Engineer: The target is a DUF5675 domain-containing protein from Bacteroidota, possibly a single domain of it: MKLELIRTYFPNGTNGTIFLNGKILCYSIELPWHNNLSRISCIPEGTYELRKRYSPKYKWHLLLNNVPNRQLILIHVANDAKKELKGCIAPVSLLTAEGKGLESRIALKKINAIVFPELDQNKSRTPPSTSGTITSFLTIKS

The starting design is an 89-residue minibinder: DPLVARAKRRIQQRLAAMTGEERRQLARAGREVERMRRAGYSFAQINARLNRLADENPVYDVLAFFVQGWDNGVLSEAEFAELIREAGQ

Predicted structure:
């Protein structure tokens, strides 16, 4: 599958559209861009491997792997980026203002329902794979 | 603002799609949200409660959507109260 997040940067937040195989899946909110500063900025543009992760706070969720100079960049619920995010990405069903949206829980369920089965499939191999493992990626650009 | 207008239309669409029983359930829970706000609970506390309840009853996803609209400034307090009253009729 091909997941793409196309961003628009604003002073009070970063809004995006998430595409699955070229079709709109949902929207997103993030912090404004501030030079990748930890807890202040959204993350750099790029292509990131998605990994399934567990924590008591978020239960099963998605982690972006190898984000430059950042740790624990997740896809999790939020409806107001400035109030609720420290660099993570929050899907939403609709945008309402810079860095704000609605129905984040429903949008996150859509993303997880698509990505989790693919990641679980990669974990359930017993015979050796033929070549290259298919991994799930998120491409972030503007 | 085109984004706010779109959000308000979707709010009305969600209310219009509910059955009478679902609307009555939403109205009862919505009045509880209003009481919680008056008692000093934050929108974050209220949203967390509604998200837990939504696992068992999807009416709470609709109410959470309306509360998010209130928190985000799409709906004023008065507009939220009117939605809840409208739903209970």
């Amino acid at each position: 599958m091909k997941l793409e997040l196309i961003r628009t940067y604003f002073p009070n937040g970063t809004n995006g559209t998430i595409f699955l195989n070229g079709k709109i899946l949902c929207y997103s909110i993030e912090l404004p861009w501030h030079n990748n500063l930890s807890r202040i900025s959204c993350i750099p543009e790029g292509t990131y491997e998605l990994r399934k992760r567990y924590s008591p706070k978020y239960k099963w969720h998605l982690l972006l792997n190898n984000v430059p100079n950042r740790q624990l960049i997740l896809i999790h619920v939020a409806n107001d980026a400035k109030k609720e995010l420290k660099g993570c990405i929050a899907p939403v069903s609709l945008l309402t203002a810079e860095g704000k949206g609605l129905e984040s829980r429903i949008a996150l369920k859509k993303i997880n329902a698509i990505v989790f089965p693919e990641l679980d499939q990669n974990k359930s191999r017993t015979p050796p794979s033929t070549s290259g493992t298919i991994t799930s990626f998120l491409t972030i650009k503007s | 603002d085109p984004l706010v207008a779109r959000a308000k239309r979707r709010i009305q669409q969600r209310l219009a799609a509910m059955t009478g029983e679902e609307r009555r359930q939403l109205a009862r829970a919505g009045r509880e949200v209003e009481r919680m706000r008056r008692a000093g609970y934050s929108f974050a506390q209220i949203n967390a409660r509604l998200n837990r309840l939504a696992d068992e009853n999807p009416v709470y996803d609709v109410l959470a959507f309306f509360v998010q609209g209130w928190d985000n400034g799409v709906l004023s307090e008065a507009e939220f109260a009117e939605l809840i009253r409208e739903a209970g009729q």

How does it sit?

Analyst: All structures and binding effects here are computed, not measured. From binder helix 1, L3 rests on the target's T96 and R10 on L94, while R10 and R14 form salt bridges with target E103. Binder N51, D55 and D61 surround target R105. Along binder helix 4, F65 covers target L102 and E103, Q68 and N72 hydrogen-bond to the target's backbone, and D71 pairs with target K83.

Engineer: In the first step, does the binder change A7I tend to improve or spoil binding?

Analyst: It is predicted to spoil it badly. A7, in helix 1, only grazes target L94, T96 and L102, and with isoleucine no reliable complex emerges. The gap may be too tight for a branched side chain.

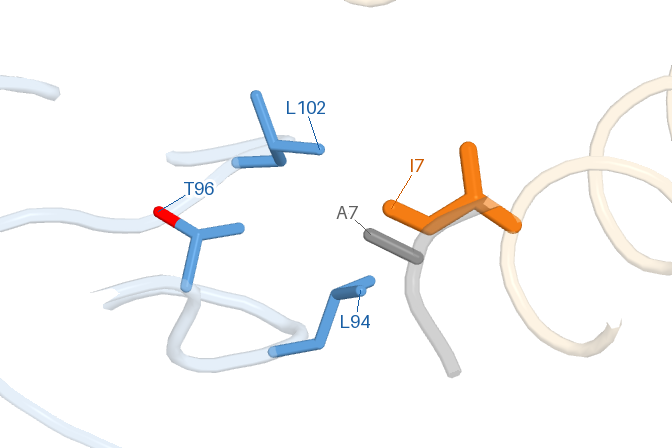
A7I beside target L94, T96 and L102, with the old side chain gray, the new one orange and target residues blue. In every panel, a dashed line is a polar contact in that particular model; the description keeps to bonds found in a majority of the models.

Engineer: Does F65Y compromise recognition of the target?

Analyst: Yes, severely, in the prediction. F65 lies against target L102 and E103, whereas the tyrosine variant has no dependable placement. Burying the added hydroxyl in a largely nonpolar contact is probably costly.

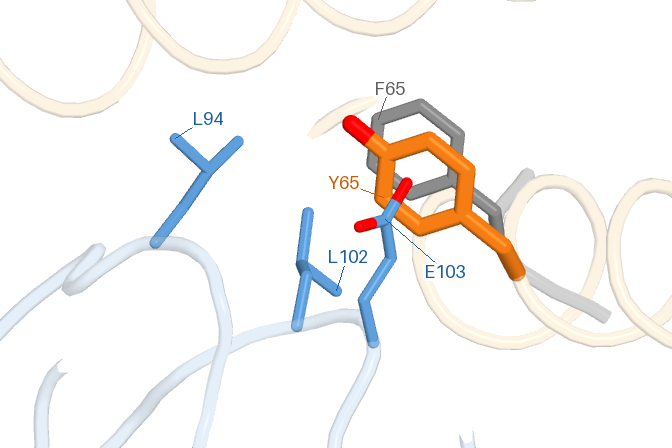
F65Y with target L94, L102 and E103.

Engineer: Does L3F/R10K retain less affinity than the best design so far?

Analyst: Yes, it is expected to retain less. Its pose is uncertain, leaving L3's contact with target T96 and R10's with L94 and E103 in doubt. Phenylalanine is bulkier and lysine has less reach, but either could be responsible.

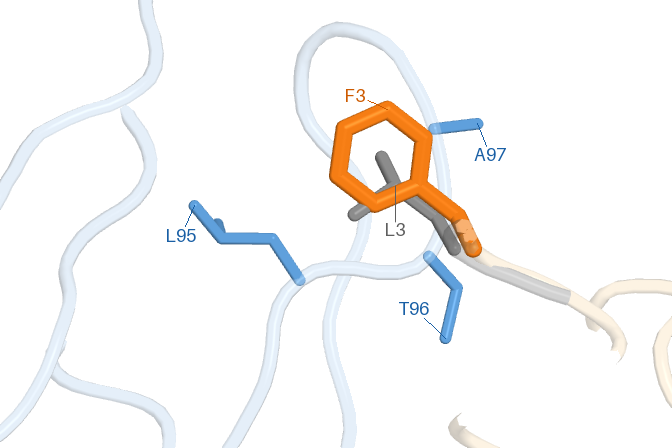
L3F with target L95, T96 and A97.

Engineer: Does N47L/Q68E improve or spoil binding?

Analyst: It improves predicted binding greatly, and this becomes the best design so far. In helix 3, N47 had no lasting contact and L47 just brushes target N79. E68 keeps glutamine's contact with N79 and its hydrogen bond to the E103 backbone, adding one to the S104 backbone and contact with L102. Binder D61 also gains a salt bridge with target K109, and D71 a hydrogen bond to N79. A carboxylate suits backbone NH groups, so E68 is the likelier cause, though neither change appears alone.

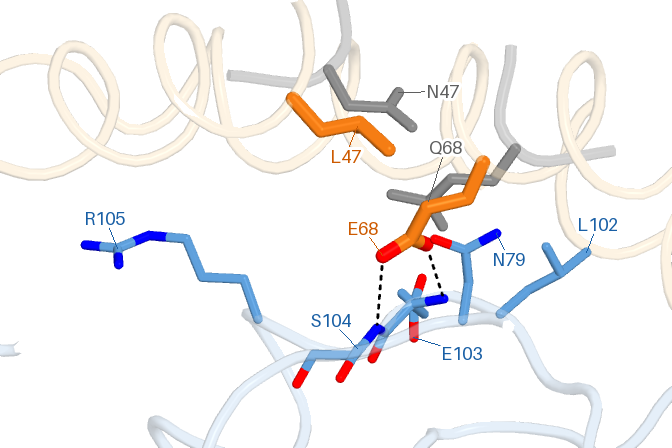
N47L/Q68E with target N79, L102, E103, S104 and R105.

Engineer: Does A7P/G69L compromise recognition?

Analyst: Yes, predicted recognition falls sharply. Both binder positions lightly touch target L102 beforehand, and the variant cannot be placed with confidence. Proline may distort helix 1, and leucine may not fit where helix 4 had only glycine.

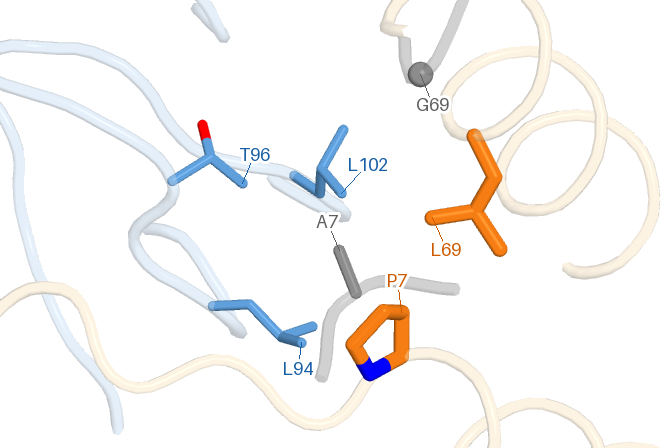
A7P/G69L with target L94, T96 and L102.

Engineer: Does A7I/V74L retain less affinity?

Analyst: Yes, far less is predicted. I7 now presses against target L94 and L102, and L74, in a binder loop, rests on T96 as valine did. However, binder R10 leaves L94, E68 loses its bond to the S104 backbone, and D71 its bond to N79. Extra bulk may shift the binder off its polar contacts, consistent with A7I alone.

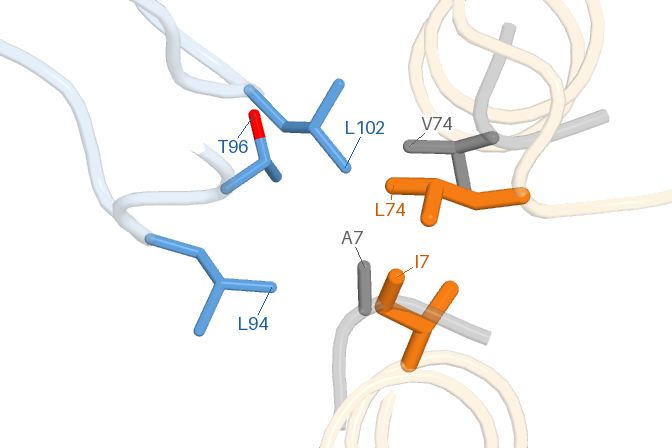
A7I/V74L with target L94, T96 and L102.

Engineer: Does L3F/N51F improve or spoil binding?

Analyst: It spoils computed binding considerably. F3 adds target L95 to its T96 contact. F51 keeps R105, adds a backbone hydrogen bond to it, and reaches V77. Meanwhile binder E68 loses L102 and the S104 bond, and N72 a hydrogen bond to N79. The rings seem to gain surface at helix 4's expense.

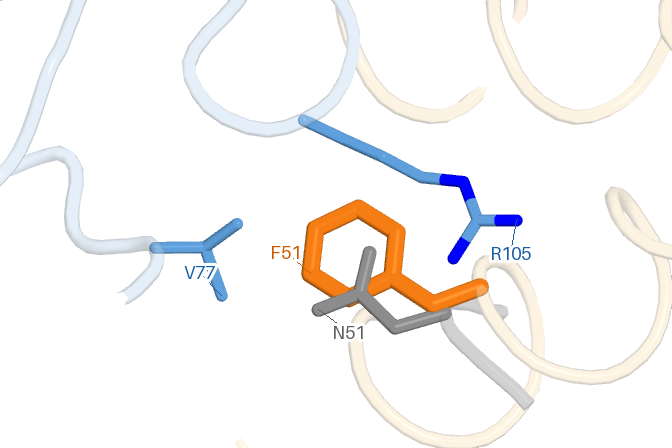
N51F with target V77 and R105.

Engineer: Does N72L compromise recognition?

Analyst: Yes, heavily, as modelled. In the best design so far, N72 hydrogen-bonds to target N79 and to the backbones of N79 and G101. Leucine lies against K100 and L102 but has no amide to supply such bonds, and E68 loses its S104 bond too. This spot appears to need a polar side chain.

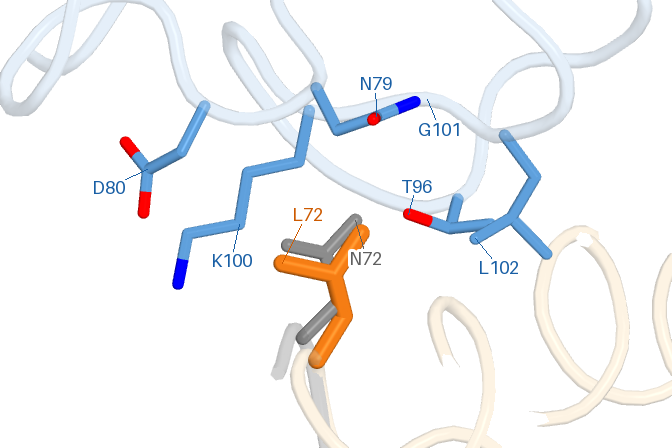
N72L with target N79, D80, K100, G101 and L102.

Engineer: Does R14M/D61S retain less affinity?

Analyst: Yes, much less is expected. R14 paired with target E103, while D61 paired with R105 and K109 and touched I106. Neither uncharged replacement keeps a lasting contact. The lost salt bridges probably explain it, though their shares cannot be separated.

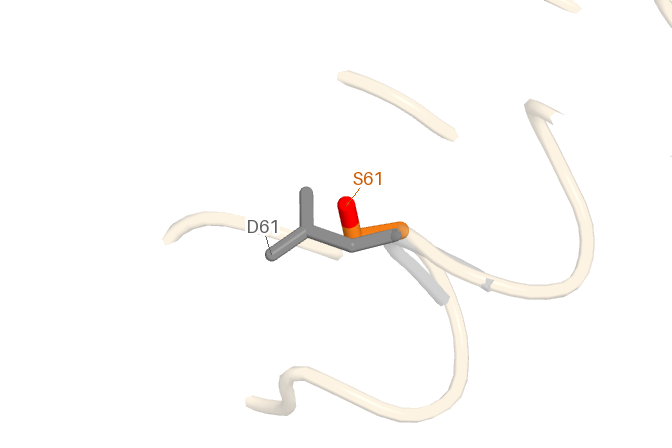
D61S, with the old binder laid onto the new pose and no target residue close enough to draw.

Engineer: Does L3V/E68S improve or spoil binding?

Analyst: It is predicted to spoil it badly, with no trustworthy complex. Both side chains shrink: valine may fall short of target T96, and serine probably cannot reach the E103 and S104 backbone that glutamate held.

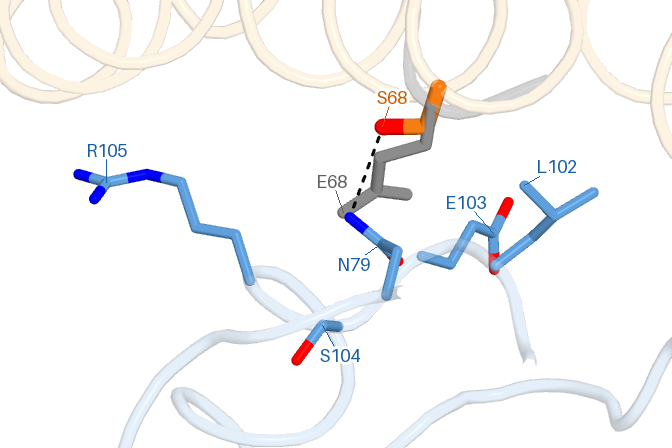
E68S with target N79, L102, E103, S104 and R105.

Engineer: Does A54F compromise recognition?

Analyst: No, predicted recognition improves, making this the best design so far. A54, in helix 3, touched target R105. F54 makes a backbone hydrogen bond with R105 and leans on K109, whose long aliphatic stem plausibly suits a ring. Binder L50 also gains a backbone bond with R105, although N51's contact and D55's salt bridge there disappear, and E68 leaves L102.

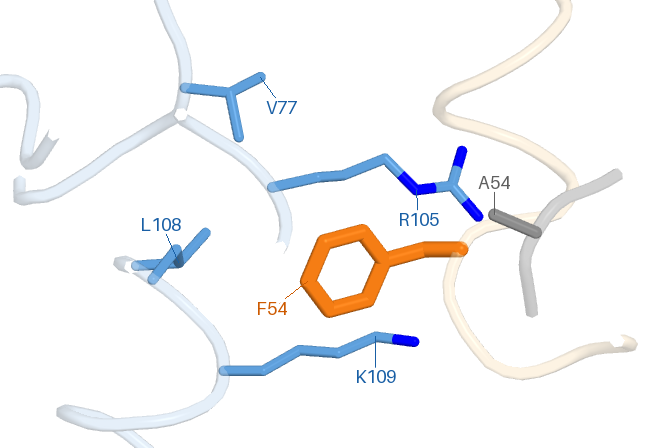
A54F with target V77, R105, L108 and K109.

Engineer: Does R6L/D61E retain less affinity?

Analyst: Yes, far less by prediction, and its placement is unreliable. R6, in helix 1, had no regular target contact, while D61 bridged target R105 and K109. Glutamate keeps the charge, so its extra length may be the trouble, unless R6L disturbs the binder itself.

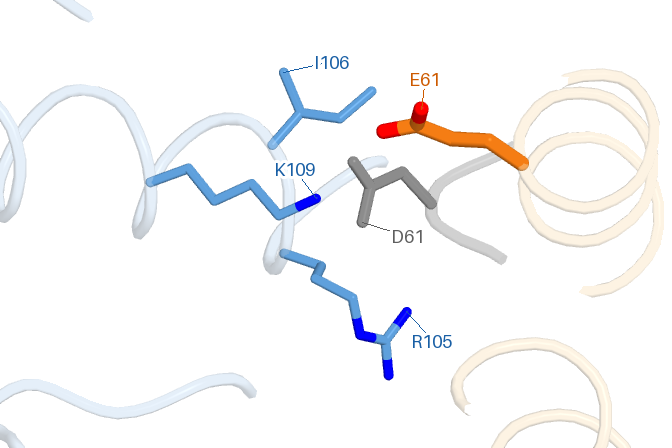
D61E with target R105, I106 and K109.

Engineer: Does L3E/F54L improve or spoil binding?

Analyst: It spoils modelled binding severely, leaving no credible pose. E3 puts a charge where leucine rested on target T96, and L54 removes the ring from K109. Either could contribute.

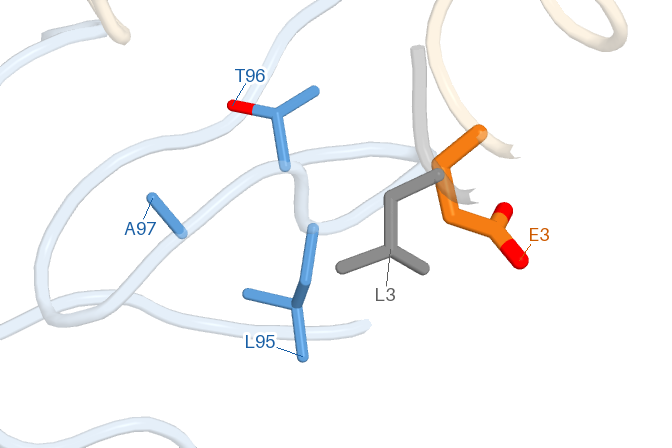
L3E with target L95, T96 and A97, the variant laid onto the earlier design's pose.

Engineer: Does Y60F/E68R compromise recognition?

Analyst: Yes, a large loss is predicted, with no settled complex. Y60, in helix 4, only skims target R105. E68R seems the harsher change, putting a long, positive hydrogen-bond donor where glutamate met the E103 and S104 backbone, but it is not isolated.

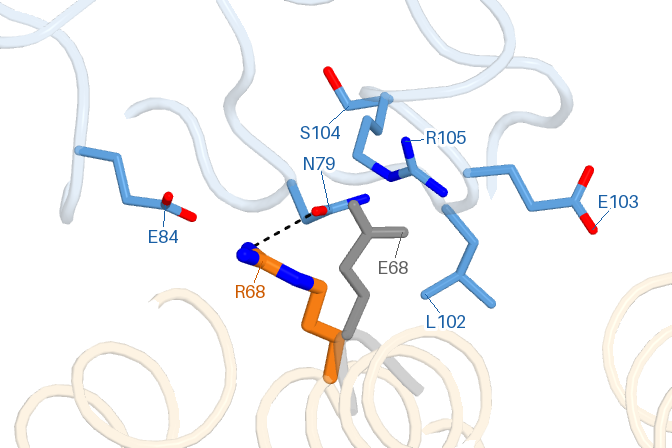
E68R with target N79, E84, L102, E103, S104 and R105.

Engineer: Does N51V/Y60E retain less affinity?

Analyst: Yes, it is expected to retain much less. E60 gains a salt bridge with target R105, but V51 gives up asparagine's faint contact with V77 and R105. Binder L50 loses its R105 bond, R10 its contact with E103, and V74 its contact with L102. The new charge pair apparently does not compensate.

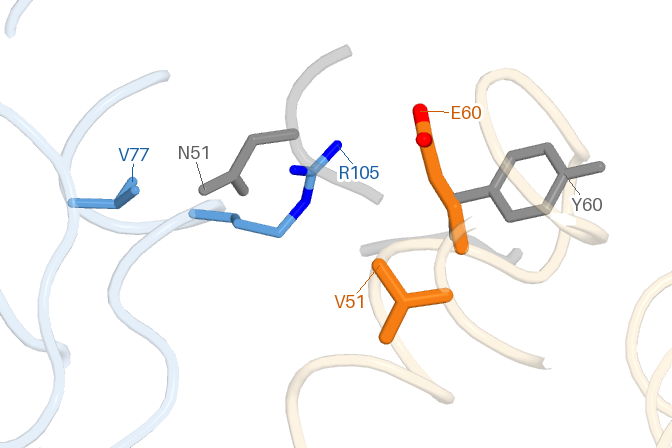
N51V/Y60E with target V77 and R105.

Engineer: Does G69L/D71H improve or spoil binding?

Analyst: It greatly spoils predicted binding, and the pose becomes uncertain. D71 sits near the like-charged target E84, yet hydrogen-bonds to N79 and pairs with K83. Histidine would forfeit that salt bridge, while L69 may crowd L102.

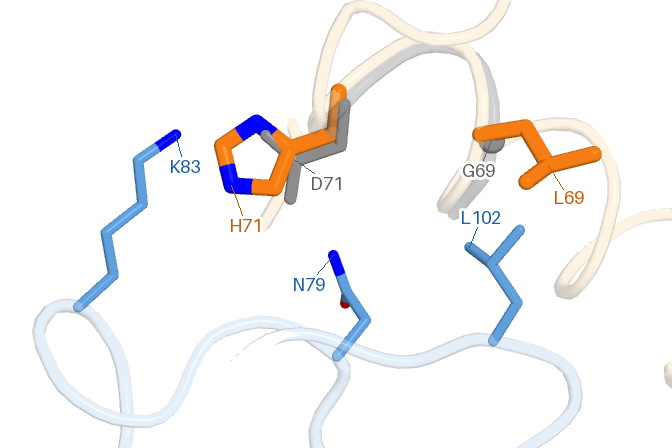
G69L/D71H with target N79, K83 and L102, the variant laid onto the earlier design's pose.

Engineer: Does F54A/F65M compromise recognition?

Analyst: No, computed recognition improves, giving a new best design so far. With alanine back at 54, binder N51 and D55 re-engage target R105, though L50's bond to it and D61's salt bridge with K109 go. M65 keeps L102 and E103 but drops the ring's contact with L94. This variant differs from the earlier N47L/Q68E design only by F65M and outperforms it, so methionine earns credit, perhaps because its flexible chain fits more easily.

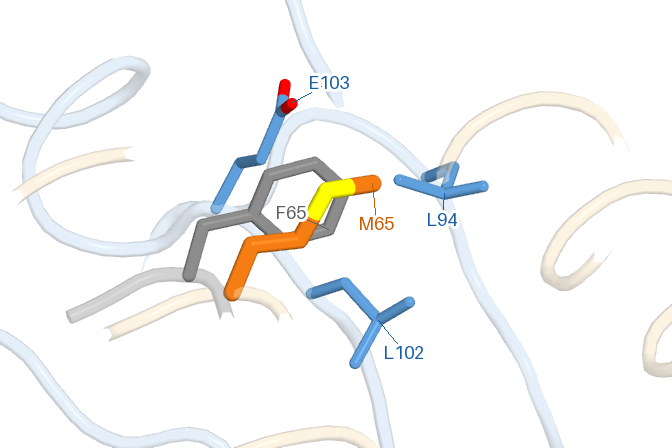
F65M with target L94, L102 and E103.

Engineer: Does R10K/L47E retain less affinity?

Analyst: Yes, far less is predicted. K10 still rests on target L94, and E47 brushes N79 as leucine did, so these contacts do not explain it. Elsewhere, binder A54 leaves R105, and E68 loses L102 and the S104 bond while gaining one to N79.

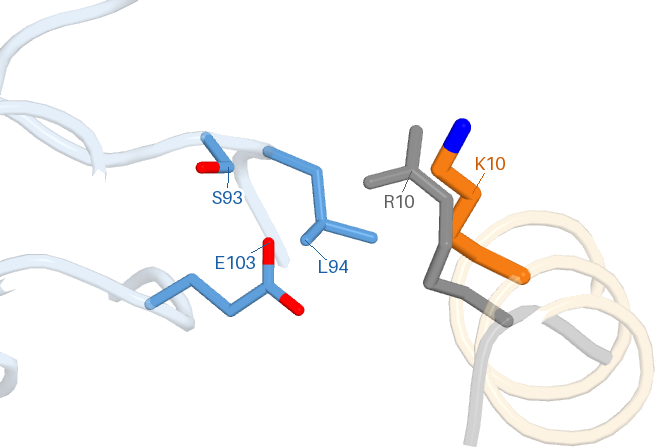
R10K with target S93, L94 and E103.

Engineer: Does A7L/M65N improve or spoil binding?

Analyst: It is expected to spoil it badly, with no convincing complex. Leucine again enlarges position 7 beside target L94, T96 and L102, while asparagine puts a short polar group where methionine covered L102 and E103. Both plausibly hurt.

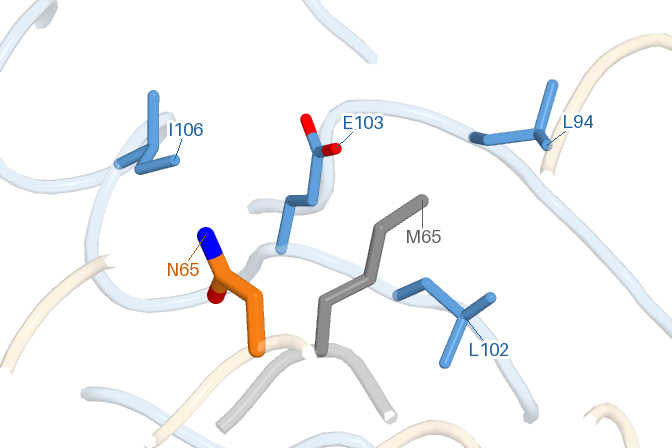
M65N with target L94, L102, E103 and I106.

Engineer: Which design comes out best overall?

Analyst: The one carrying N47L/F65M/Q68E, with a confidently modelled interface and far better predicted binding than the start: DPLVARAKRRIQQRLAAMTGEERRQLARAGREVERMRRAGYSFAQILARLNRLADENPVYDVLAMFVEGWDNGVLSEAEFAELIREAGQ

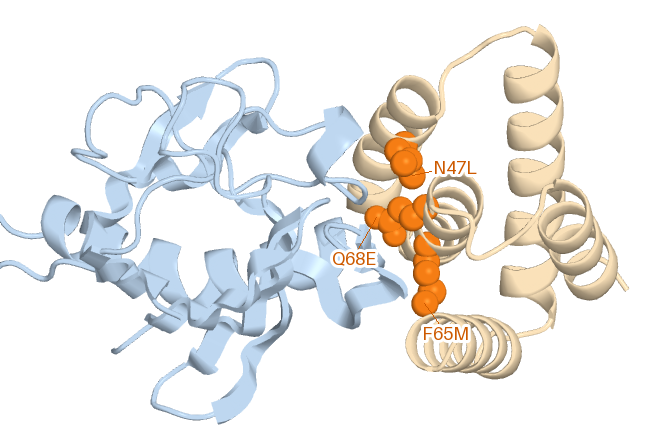
The whole final complex, with the target pale blue, the binder pale orange and side chains that differ from the start as orange spheres.

Engineer: What does this target want from a binder?

Analyst: The predictions favor a polar network on binder helix 4: glutamate at 68 for the target's E103 and S104 backbone, asparagine at 72 for N79 and G101, and aspartate at 71 for N79 and K83. Beside it, position 65 does best with a flexible nonpolar methionine over L102.

They also favor keeping complementary charges, with binder D55 and D61 at target R105 and binder R14 at E103. Binder L3 and V74 cover T96, R10 covers L94, and N51 and A54 lie against R105. Phenylalanine at 54 helps alongside F65 but is untested with M65.

They disfavor extra bulk at 7, tyrosine at 65 and leucine at 72. From paired changes only, they also argue against enlarging G69 or replacing L3, R10, D61 or E68. Above all, added contact tends not to pay when it costs E68 its hydrogen bond to the target's S104 backbone.